The target was the minor tail protein from Azeevirinae.

Target sequence: MGQIRTTKTVDTAYALADAELHGSTVTITIDGHAPETGTVSAHPTLPHGYWRFRPISGHRAPLSFHSSDVTEVIFE

Starting binder sequence: SEIRRLRKRADELFDELEKEYGKRAAASFQADFAAVASHLGSMRALNFYNELKRYSLELVKNNPRLRREIISFLKEVRRVVLAALQ

A model of the two together, with the target as the first chain:
Amino acid sequence: MGQIRTTKTVDTAYALADAELHGSTVTITIDGHAPETGTVSAHPTLPHGYWRFRPISGHRAPLSFHSSDVTEVIFE
Amino acid sequence: SEIRRLRKRADELFDELEKEYGKRAAASFQADFAAVASHLGSMRALNFYNELKRYSLELVKNNPRLRREIISFLKEVRRVVLAALQ
């Protein structure tokens, strides 16, 4: 199973857009949070780089974040 | 290809925008362009282009040099988006 890592903000935006387009499961590291696995989608109401992260675990609430807050995206 | 060339240009603009307006503003610009690029061929790309245009022109409104560069970039993006709808 190959992994792709993204450590720059410019690469993060493209990685997130690609993950949303393909419905990919990713492990993201958001500044101030431990790495977490789930899916991403564009934020339903906040434009210009805001996203919604849905953990693969069914007991965790979706998290809103900005692409600039992400330090790593790993494709599973 | 046209979109790969525009991505290179977007990355250059990201660096200039980060310097002038900070990481979050530059990331917002790049996220808007990434949304356009990922939806090429659908009407959603045109909607994302309008978001990119609105955001970036407001961001650089008081910087004539960056405004000229952004306008030139936006014209190229619009042309590619409209061509992909054909």

All structures described here were modelled, and the effects on binding are predictions that have not been tested experimentally.

## Variant 1: positions 7 and 27

With glutamate in place of Arg7 and leucine in place of Ala27, computed binding went down sharply from that of the starting binder, which served as the initial reference. Arg7, in helix 1, had rested against target Tyr14, and Ala27, in helix 2, against target Ser68. The variant could not be placed reliably on the target. Leucine may have crowded a close approach, but its effect could not be separated from the charge reversal.

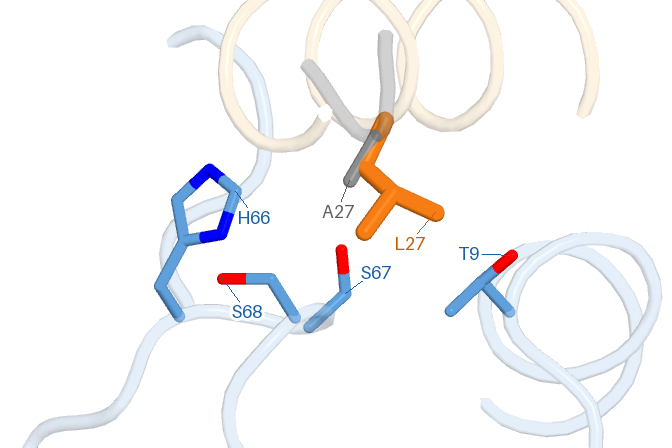
Leucine in place of binder Ala27 near target Thr9 and Ser68, with the old side chain gray, the new one orange and target residues blue. In every panel, a dashed line is a polar contact in that particular model; the text counts only contacts that most of the models share.

## Variant 2: position 23

Glutamate in place of Lys23, in helix 2, brought computed binding down. The lysine had packed against target Thr9 and Ser68, whereas glutamate made only a hydrogen bond to Thr9. Binder Gln30 gained a contact with target Ala13, but the packing of the longer lysine, or its positive charge, was apparently worth more.

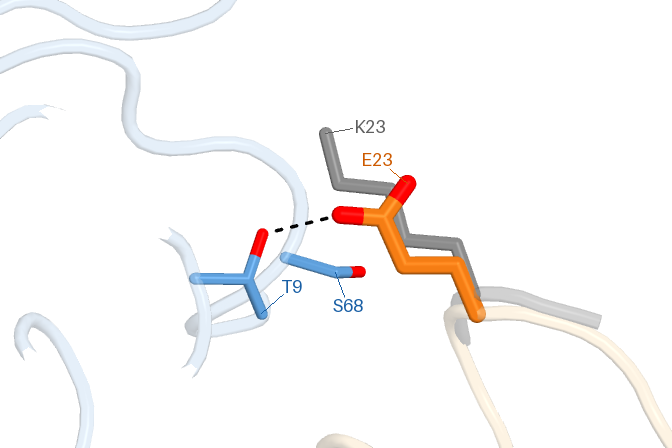
Glutamate in place of binder Lys23, beside target Thr9 and Ser68.

## Variant 3: position 55

Computed binding went down steeply with lysine in place of Tyr55, in helix 3. The tyrosine had lain against target His48, and without it no dependable binding arrangement emerged. As this was the only swap, it suggested that a flexible, charged chain was a poor substitute for an aromatic ring beside the histidine.

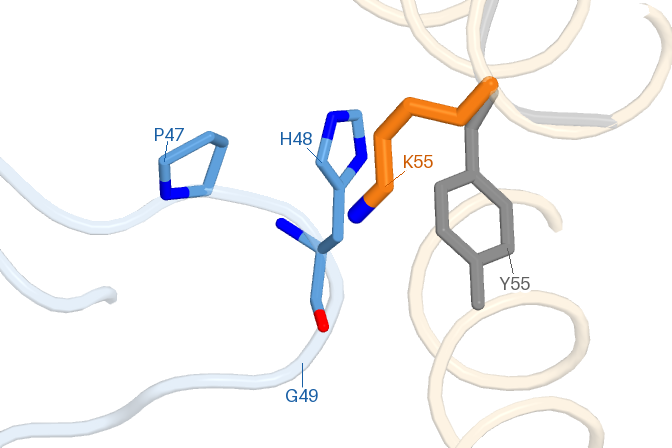
Lysine in place of binder Tyr55, overlaid on the reference pose near target Pro47, His48 and Gly49.

## Variant 4: positions 7 and 14

Helix 1 received leucine in place of Arg7 and glutamine in place of Phe14, and computed binding went far down. In the reference, Arg7 met target Tyr14, while the binder's Phe14 covered target Thr9 and Val10. The variant's position on the target was uncertain. Polar glutamine would be expected to cover valine less well, although the shorter reach of leucine could also have mattered.

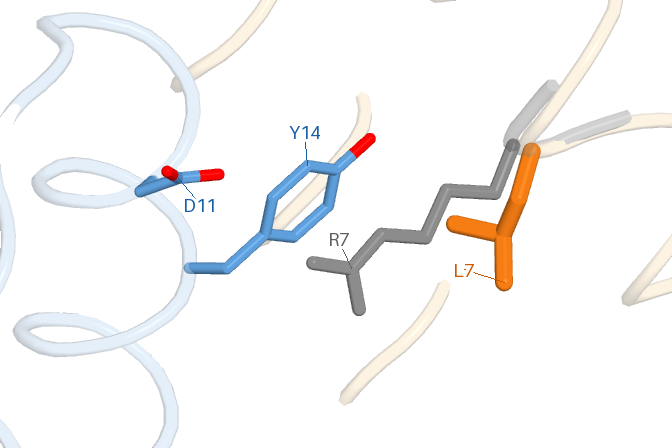
Leucine in place of binder Arg7, with target Asp11 and Tyr14.

## Variant 5: positions 30 and 31

Phenylalanine in place of Gln30, together with arginine in place of Ala31, sent computed binding down. From helix 2, Gln30 had packed against target Val10 and Tyr14 and hydrogen-bonded to the latter, while Ala31 had only grazed target Ala13, Gly49 and Ser67. No trustworthy complex was obtained. Phenylalanine cannot supply that hydrogen bond, and arginine may have been too large for the space around alanine.

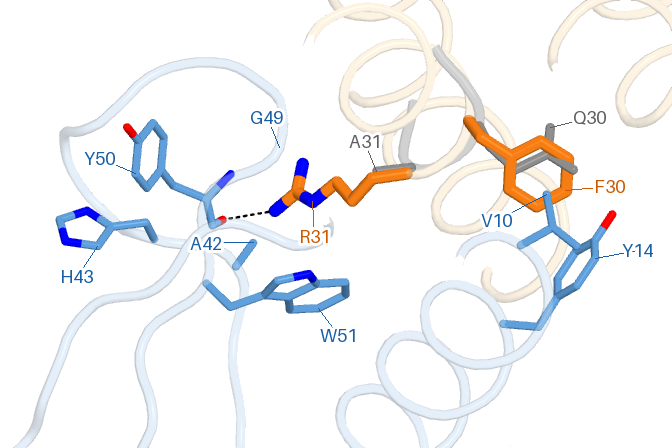
Phenylalanine and arginine in place of binder Gln30 and Ala31, among target Val10, Tyr14, Gly49 and Trp51.

## Variant 6: positions 28 and 55

This variant carried tyrosine in place of Ser28 and histidine in place of Tyr55, and its computed binding went down greatly. Ser28, in helix 2, had nestled against target His48, forming hydrogen bonds to its backbone and to target His66. Tyr55 had also touched His48. The new contacts could not be established, but a bulky ring probably could not reproduce the short-range bonds of serine.

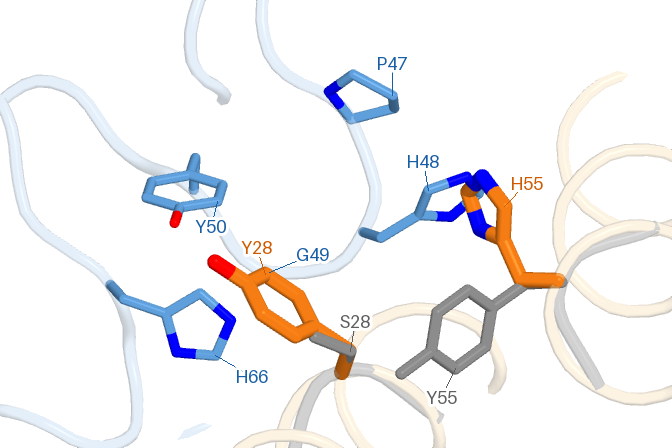
Tyrosine and histidine in place of binder Ser28 and Tyr55, overlaid on the reference pose near target His48 and His66.

## Variant 7: positions 24 and 32

Computed binding went down when helix 2 carried histidine in place of Arg24 and threonine in place of Asp32. Histidine kept the arginine's hydrogen bond to target Tyr50 and its contact with His66, and added packing against Tyr50, but lost the salt bridge to target Asp69. Threonine merely brushed target His48 and Gly49, whereas aspartate had packed against His48 and hydrogen-bonded to it. These losses seemingly outweighed new contacts elsewhere, between binder Gln30 and target Ala13 and in a salt bridge from binder Arg44 to target Glu20.

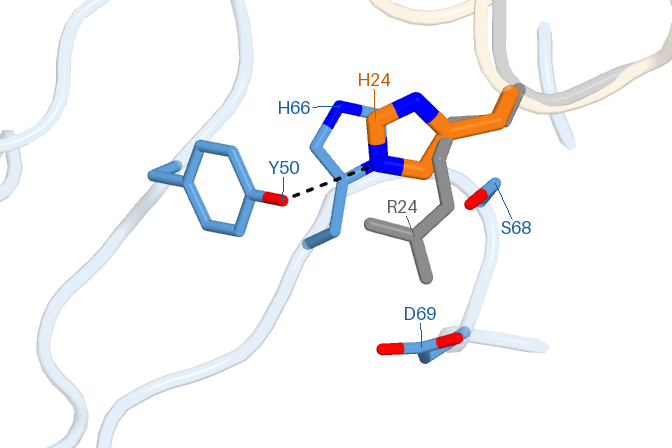
Histidine in place of binder Arg24, with target Tyr50, His66 and Asp69.

## Variant 8: positions 32 and 51

Asparagine in place of Asp32 and serine in place of Glu51 drove computed binding far down. Both acidic residues, from helices 2 and 3 respectively, had contacted target His48, and the variant had no well-defined pose. Although asparagine preserves the size of aspartate, both swaps removed negative charge, which may have been what suited the histidine.

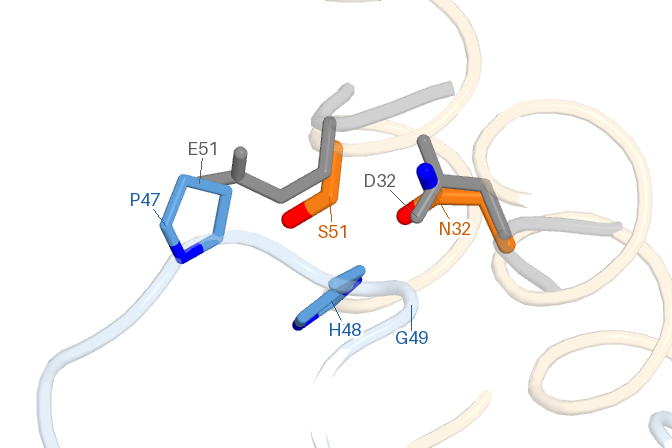
Asparagine and serine in place of binder Asp32 and Glu51, around target His48.

## Variant 9: positions 33 and 51

With isoleucine in place of Phe33 and lysine in place of Glu51, computed binding went down markedly. Phe33, in helix 2, had leaned on target Tyr14, and Glu51 on target His48. The modelled complex was too uncertain to interpret. Loss of the contact between aromatic rings and the arrival of positive charge near the histidine were both plausible causes.

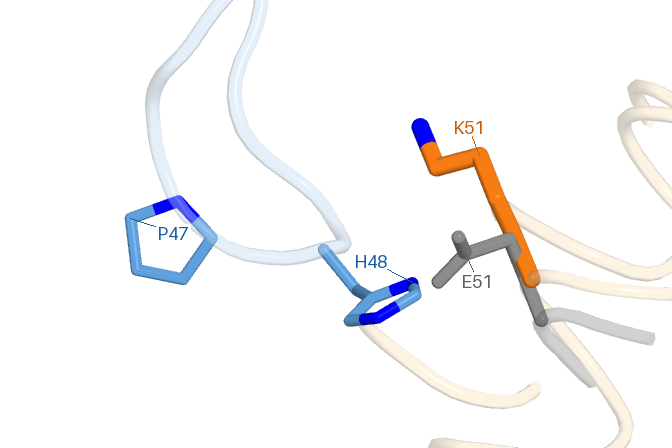
Lysine in place of binder Glu51, beside target Pro47 and His48.

## Variant 10: positions 27 and 31

Threonine in place of Ala27 was paired with tryptophan in place of Ala31, and computed binding went down sharply. Ala27 had sat against target Ser68, with Ala31 just reaching target Ala13, Gly49 and Ser67. No reliable pose was found. Added bulk, particularly that of tryptophan, may have held helix 2 away from the target, though neither swap was tested alone.

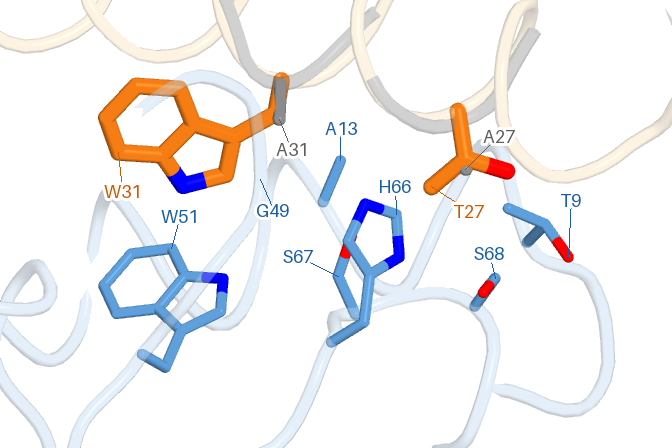
Threonine and tryptophan in place of binder Ala27 and Ala31, near target Ala13, Gly49, Ser67 and Ser68.

## Variant 11: positions 32 and 55

Computed binding went far down with tyrosine in place of Asp32 and phenylalanine in place of Tyr55. Both original residues had engaged target His48, and the variant's placement was unresolved. Phenylalanine retained the ring at position 55, so exchanging a small, hydrogen-bonded acid for a large aromatic was the more drastic change, but the missing hydroxyl could not be discounted.

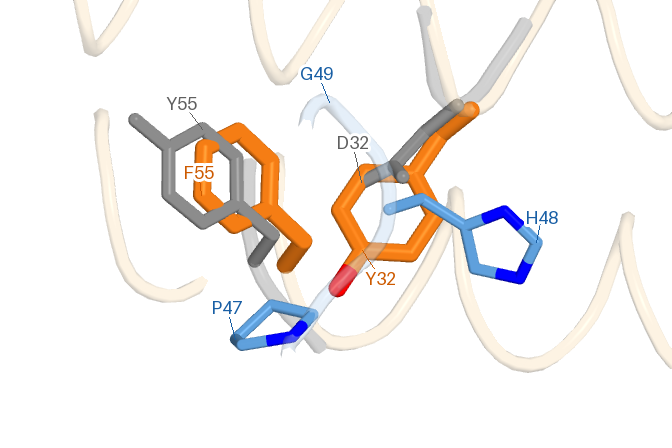
Tyrosine and phenylalanine in place of binder Asp32 and Tyr55, with target Pro47, His48 and Gly49.

## Variant 12: positions 32 and 40

Tyrosine in place of Asp32, now with alanine in place of Leu40, took computed binding down steeply. Leu40 lay in a binder loop and had no persistent contact with the target. The variant gave no credible pose. The swap shared with the preceding variant pointed to disruption around target His48, although shortening Leu40 might have affected the binder's own fold.

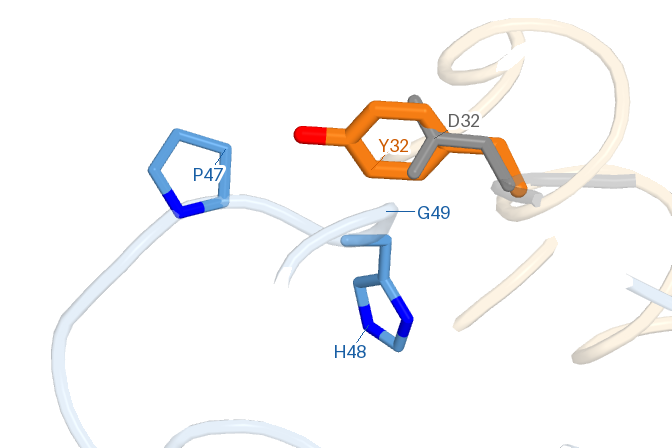
Tyrosine in place of binder Asp32, near target Pro47, His48 and Gly49.

## Variant 13: position 35

With arginine in place of Ala35, in helix 2, computed binding went up sharply. Alanine had made no lasting contact, whereas arginine formed a salt bridge with target Glu20 and packed against target Ala42 and Trp51. Its long chain and charged tip apparently recruited surface that alanine could not reach. Binder Asp11 and Gln30 also gained contacts with target Val10 and Ala13, respectively. This variant became the reference.

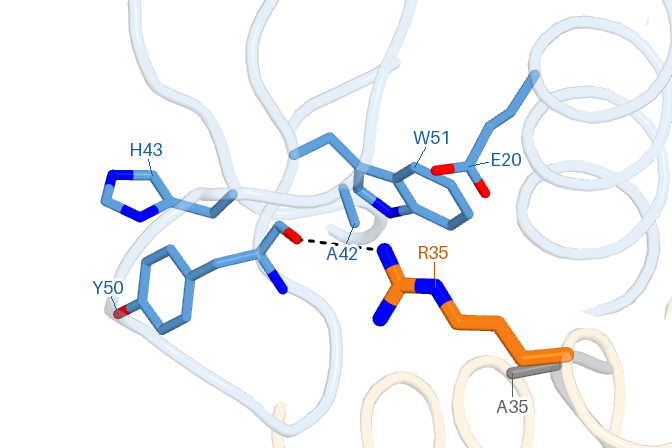
Arginine in place of binder Ala35, with target Glu20, Ala42 and Trp51.

## Variant 14: position 51

Leucine in place of Glu51 sent computed binding far down from the new reference. There, the glutamate only skimmed target Pro47 and His48, and leucine kept no consistent contact. So small a change in contacts did not explain the size of the effect. A longer-range benefit of negative charge would fit this result and the earlier serine and lysine variants.

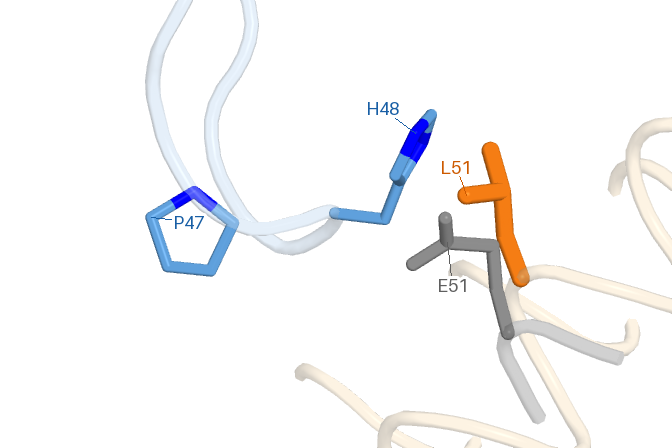
Leucine in place of binder Glu51, beside target Pro47 and His48.

## Variant 15: positions 24 and 28

Computed binding went down greatly with tyrosine in place of Arg24 and glutamine in place of Ser28. Arg24 had hydrogen-bonded to target Tyr50 and rested on His66, while Ser28 linked the target's His48 backbone and His66. The variant could not be positioned with confidence. As in variant 6, a larger residue at position 28 may have disturbed a closely fitted polar network, though again a second swap was present.

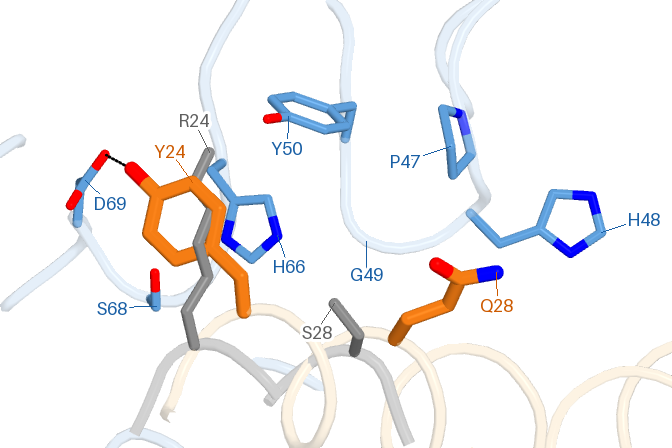
Tyrosine and glutamine in place of binder Arg24 and Ser28, among target His48, Tyr50, His66 and Asp69.

## Variant 16: positions 7 and 14

When helix 1 carried phenylalanine in place of Arg7 and isoleucine in place of Phe14, computed binding went down heavily. The new ring at position 7 still met target Tyr14. Isoleucine, however, lost the packing against target Thr9 and Val10, and binder Asp11 also lost touch with Val10. Uncovering this patch was a likely cause, although the arginine's charge was removed as well.

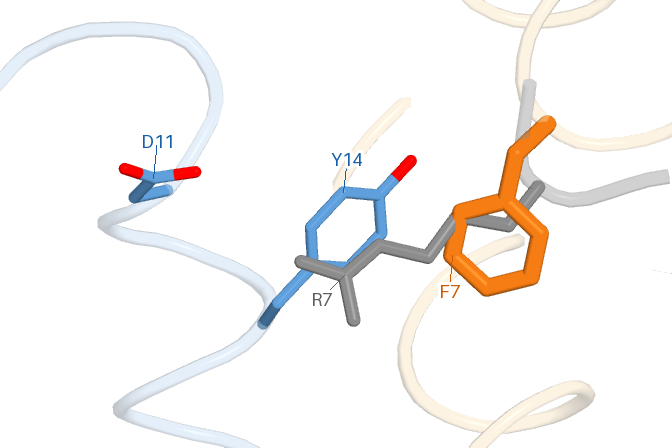
Phenylalanine in place of binder Arg7, with target Asp11 and Tyr14.

## Variant 17: positions 32 and 34

Isoleucine in place of Asp32 and methionine in place of Ala34 pushed computed binding far down. Asp32 had hydrogen-bonded to target His48, and Ala34, further along helix 2, had fitted against target Ala13 and Tyr14. With no dependable structure, the cause could only be inferred: isoleucine offered histidine no polar partner, and methionine may have overfilled a shallow site.

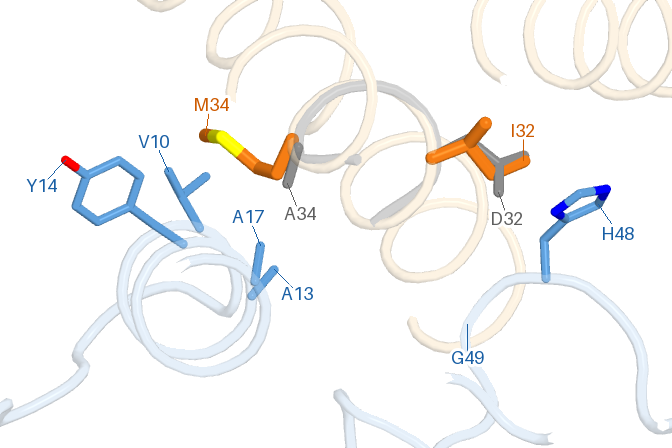
Isoleucine and methionine in place of binder Asp32 and Ala34, near target Ala13, Tyr14 and His48.

## Variant 18: positions 31 and 38

Helix 2 received threonine in place of Ala31 and alanine in place of Ser38, and computed binding went up. Where Ala31 had made only glancing contacts, threonine packed against target Gly49 and Trp51 and hydrogen-bonded to Ser67, suggesting room for a small polar residue, though perhaps not for arginine or tryptophan. Ala38 settled against target Ala17, a nonpolar neighbor that serine had scarcely reached.

Elsewhere, binder Asp11 and Asp32 lost their packing against target Val10 and His48, respectively, and Arg35 lost its salt bridge to target Glu20. The net gain could not be assigned to either swap alone, and both were carried into the reference.

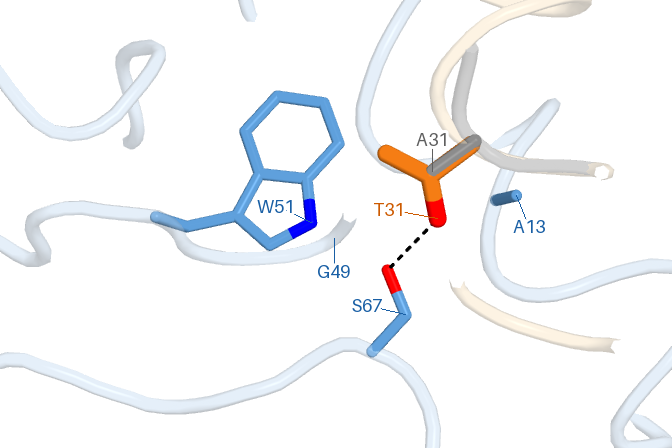
Threonine in place of binder Ala31, among target Ala13, Gly49, Trp51 and Ser67.

## Variant 19: positions 35 and 39

Computed binding went up with glutamine in place of Arg35 and tyrosine in place of His39, both in helix 2. Arginine had packed against target Ala42 and Trp51 and bonded to the backbone of Tyr50, and glutamine kept only the Trp51 contact. His39 had hardly reached target Glu20 and Leu21, whereas tyrosine packed against both and hydrogen-bonded to Glu20. Its larger ring and hydroxyl plausibly compensated for the contacts lost at position 35, although the swaps were not tested separately. Both were retained.

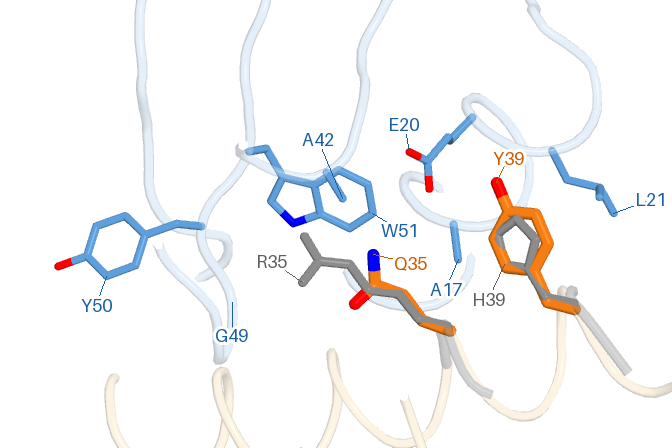
Glutamine and tyrosine in place of binder Arg35 and His39, with target Glu20, Leu21, Ala42 and Trp51.

## The resulting design and the target's preferences

Variant 19 was the best design overall, with computed binding far above that of the start, from which it differed by Thr31, Gln35, Ala38 and Tyr39.

Final binder sequence: SEIRRLRKRADELFDELEKEYGKRAAASFQTDFAQVAAYLGSMRALNFYNELKRYSLELVKNNPRLRREIISFLKEVRRVVLAALQ

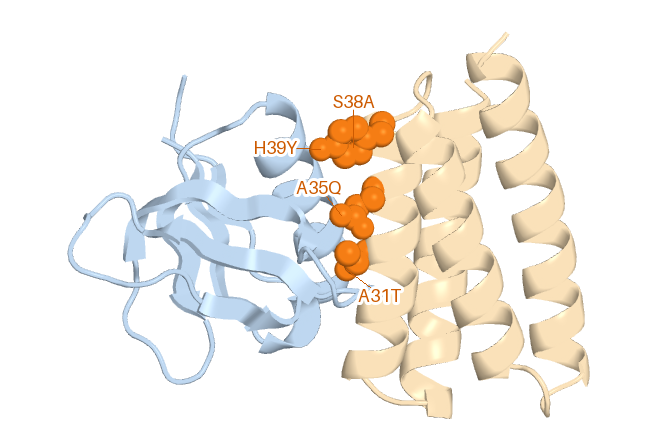
The whole final complex, with the target pale blue, the binder pale orange and the side chains that differ from the start as orange spheres.

The predictions favored a binder that laid helix 2 across the target and enclosed target His48 with a small hydrogen-bonding residue at 28, acidic residues at 32 and 51, and tyrosine at 55. Around target Thr9, Val10 and Tyr14, they favored aromatic rings at binder positions 14 and 33, glutamine at 30, and long basic side chains at 7 and 23, while Arg24 served target Tyr50 and His66. Of these preferences, only those at 23, 51 and 55 rested on single swaps.

Computed binding went up where loosely engaged positions on helix 2 gained suitable side chains: threonine at 31, a long polar residue reaching target Trp51 at 35, alanine at 38, and tyrosine facing target Glu20 and Leu21 at 39. The predictions argued against enlarging the small residues at 27, 28 and 34, placing a very large one at 31, giving up the ring at 14, or removing the acidic and aromatic groups around target His48.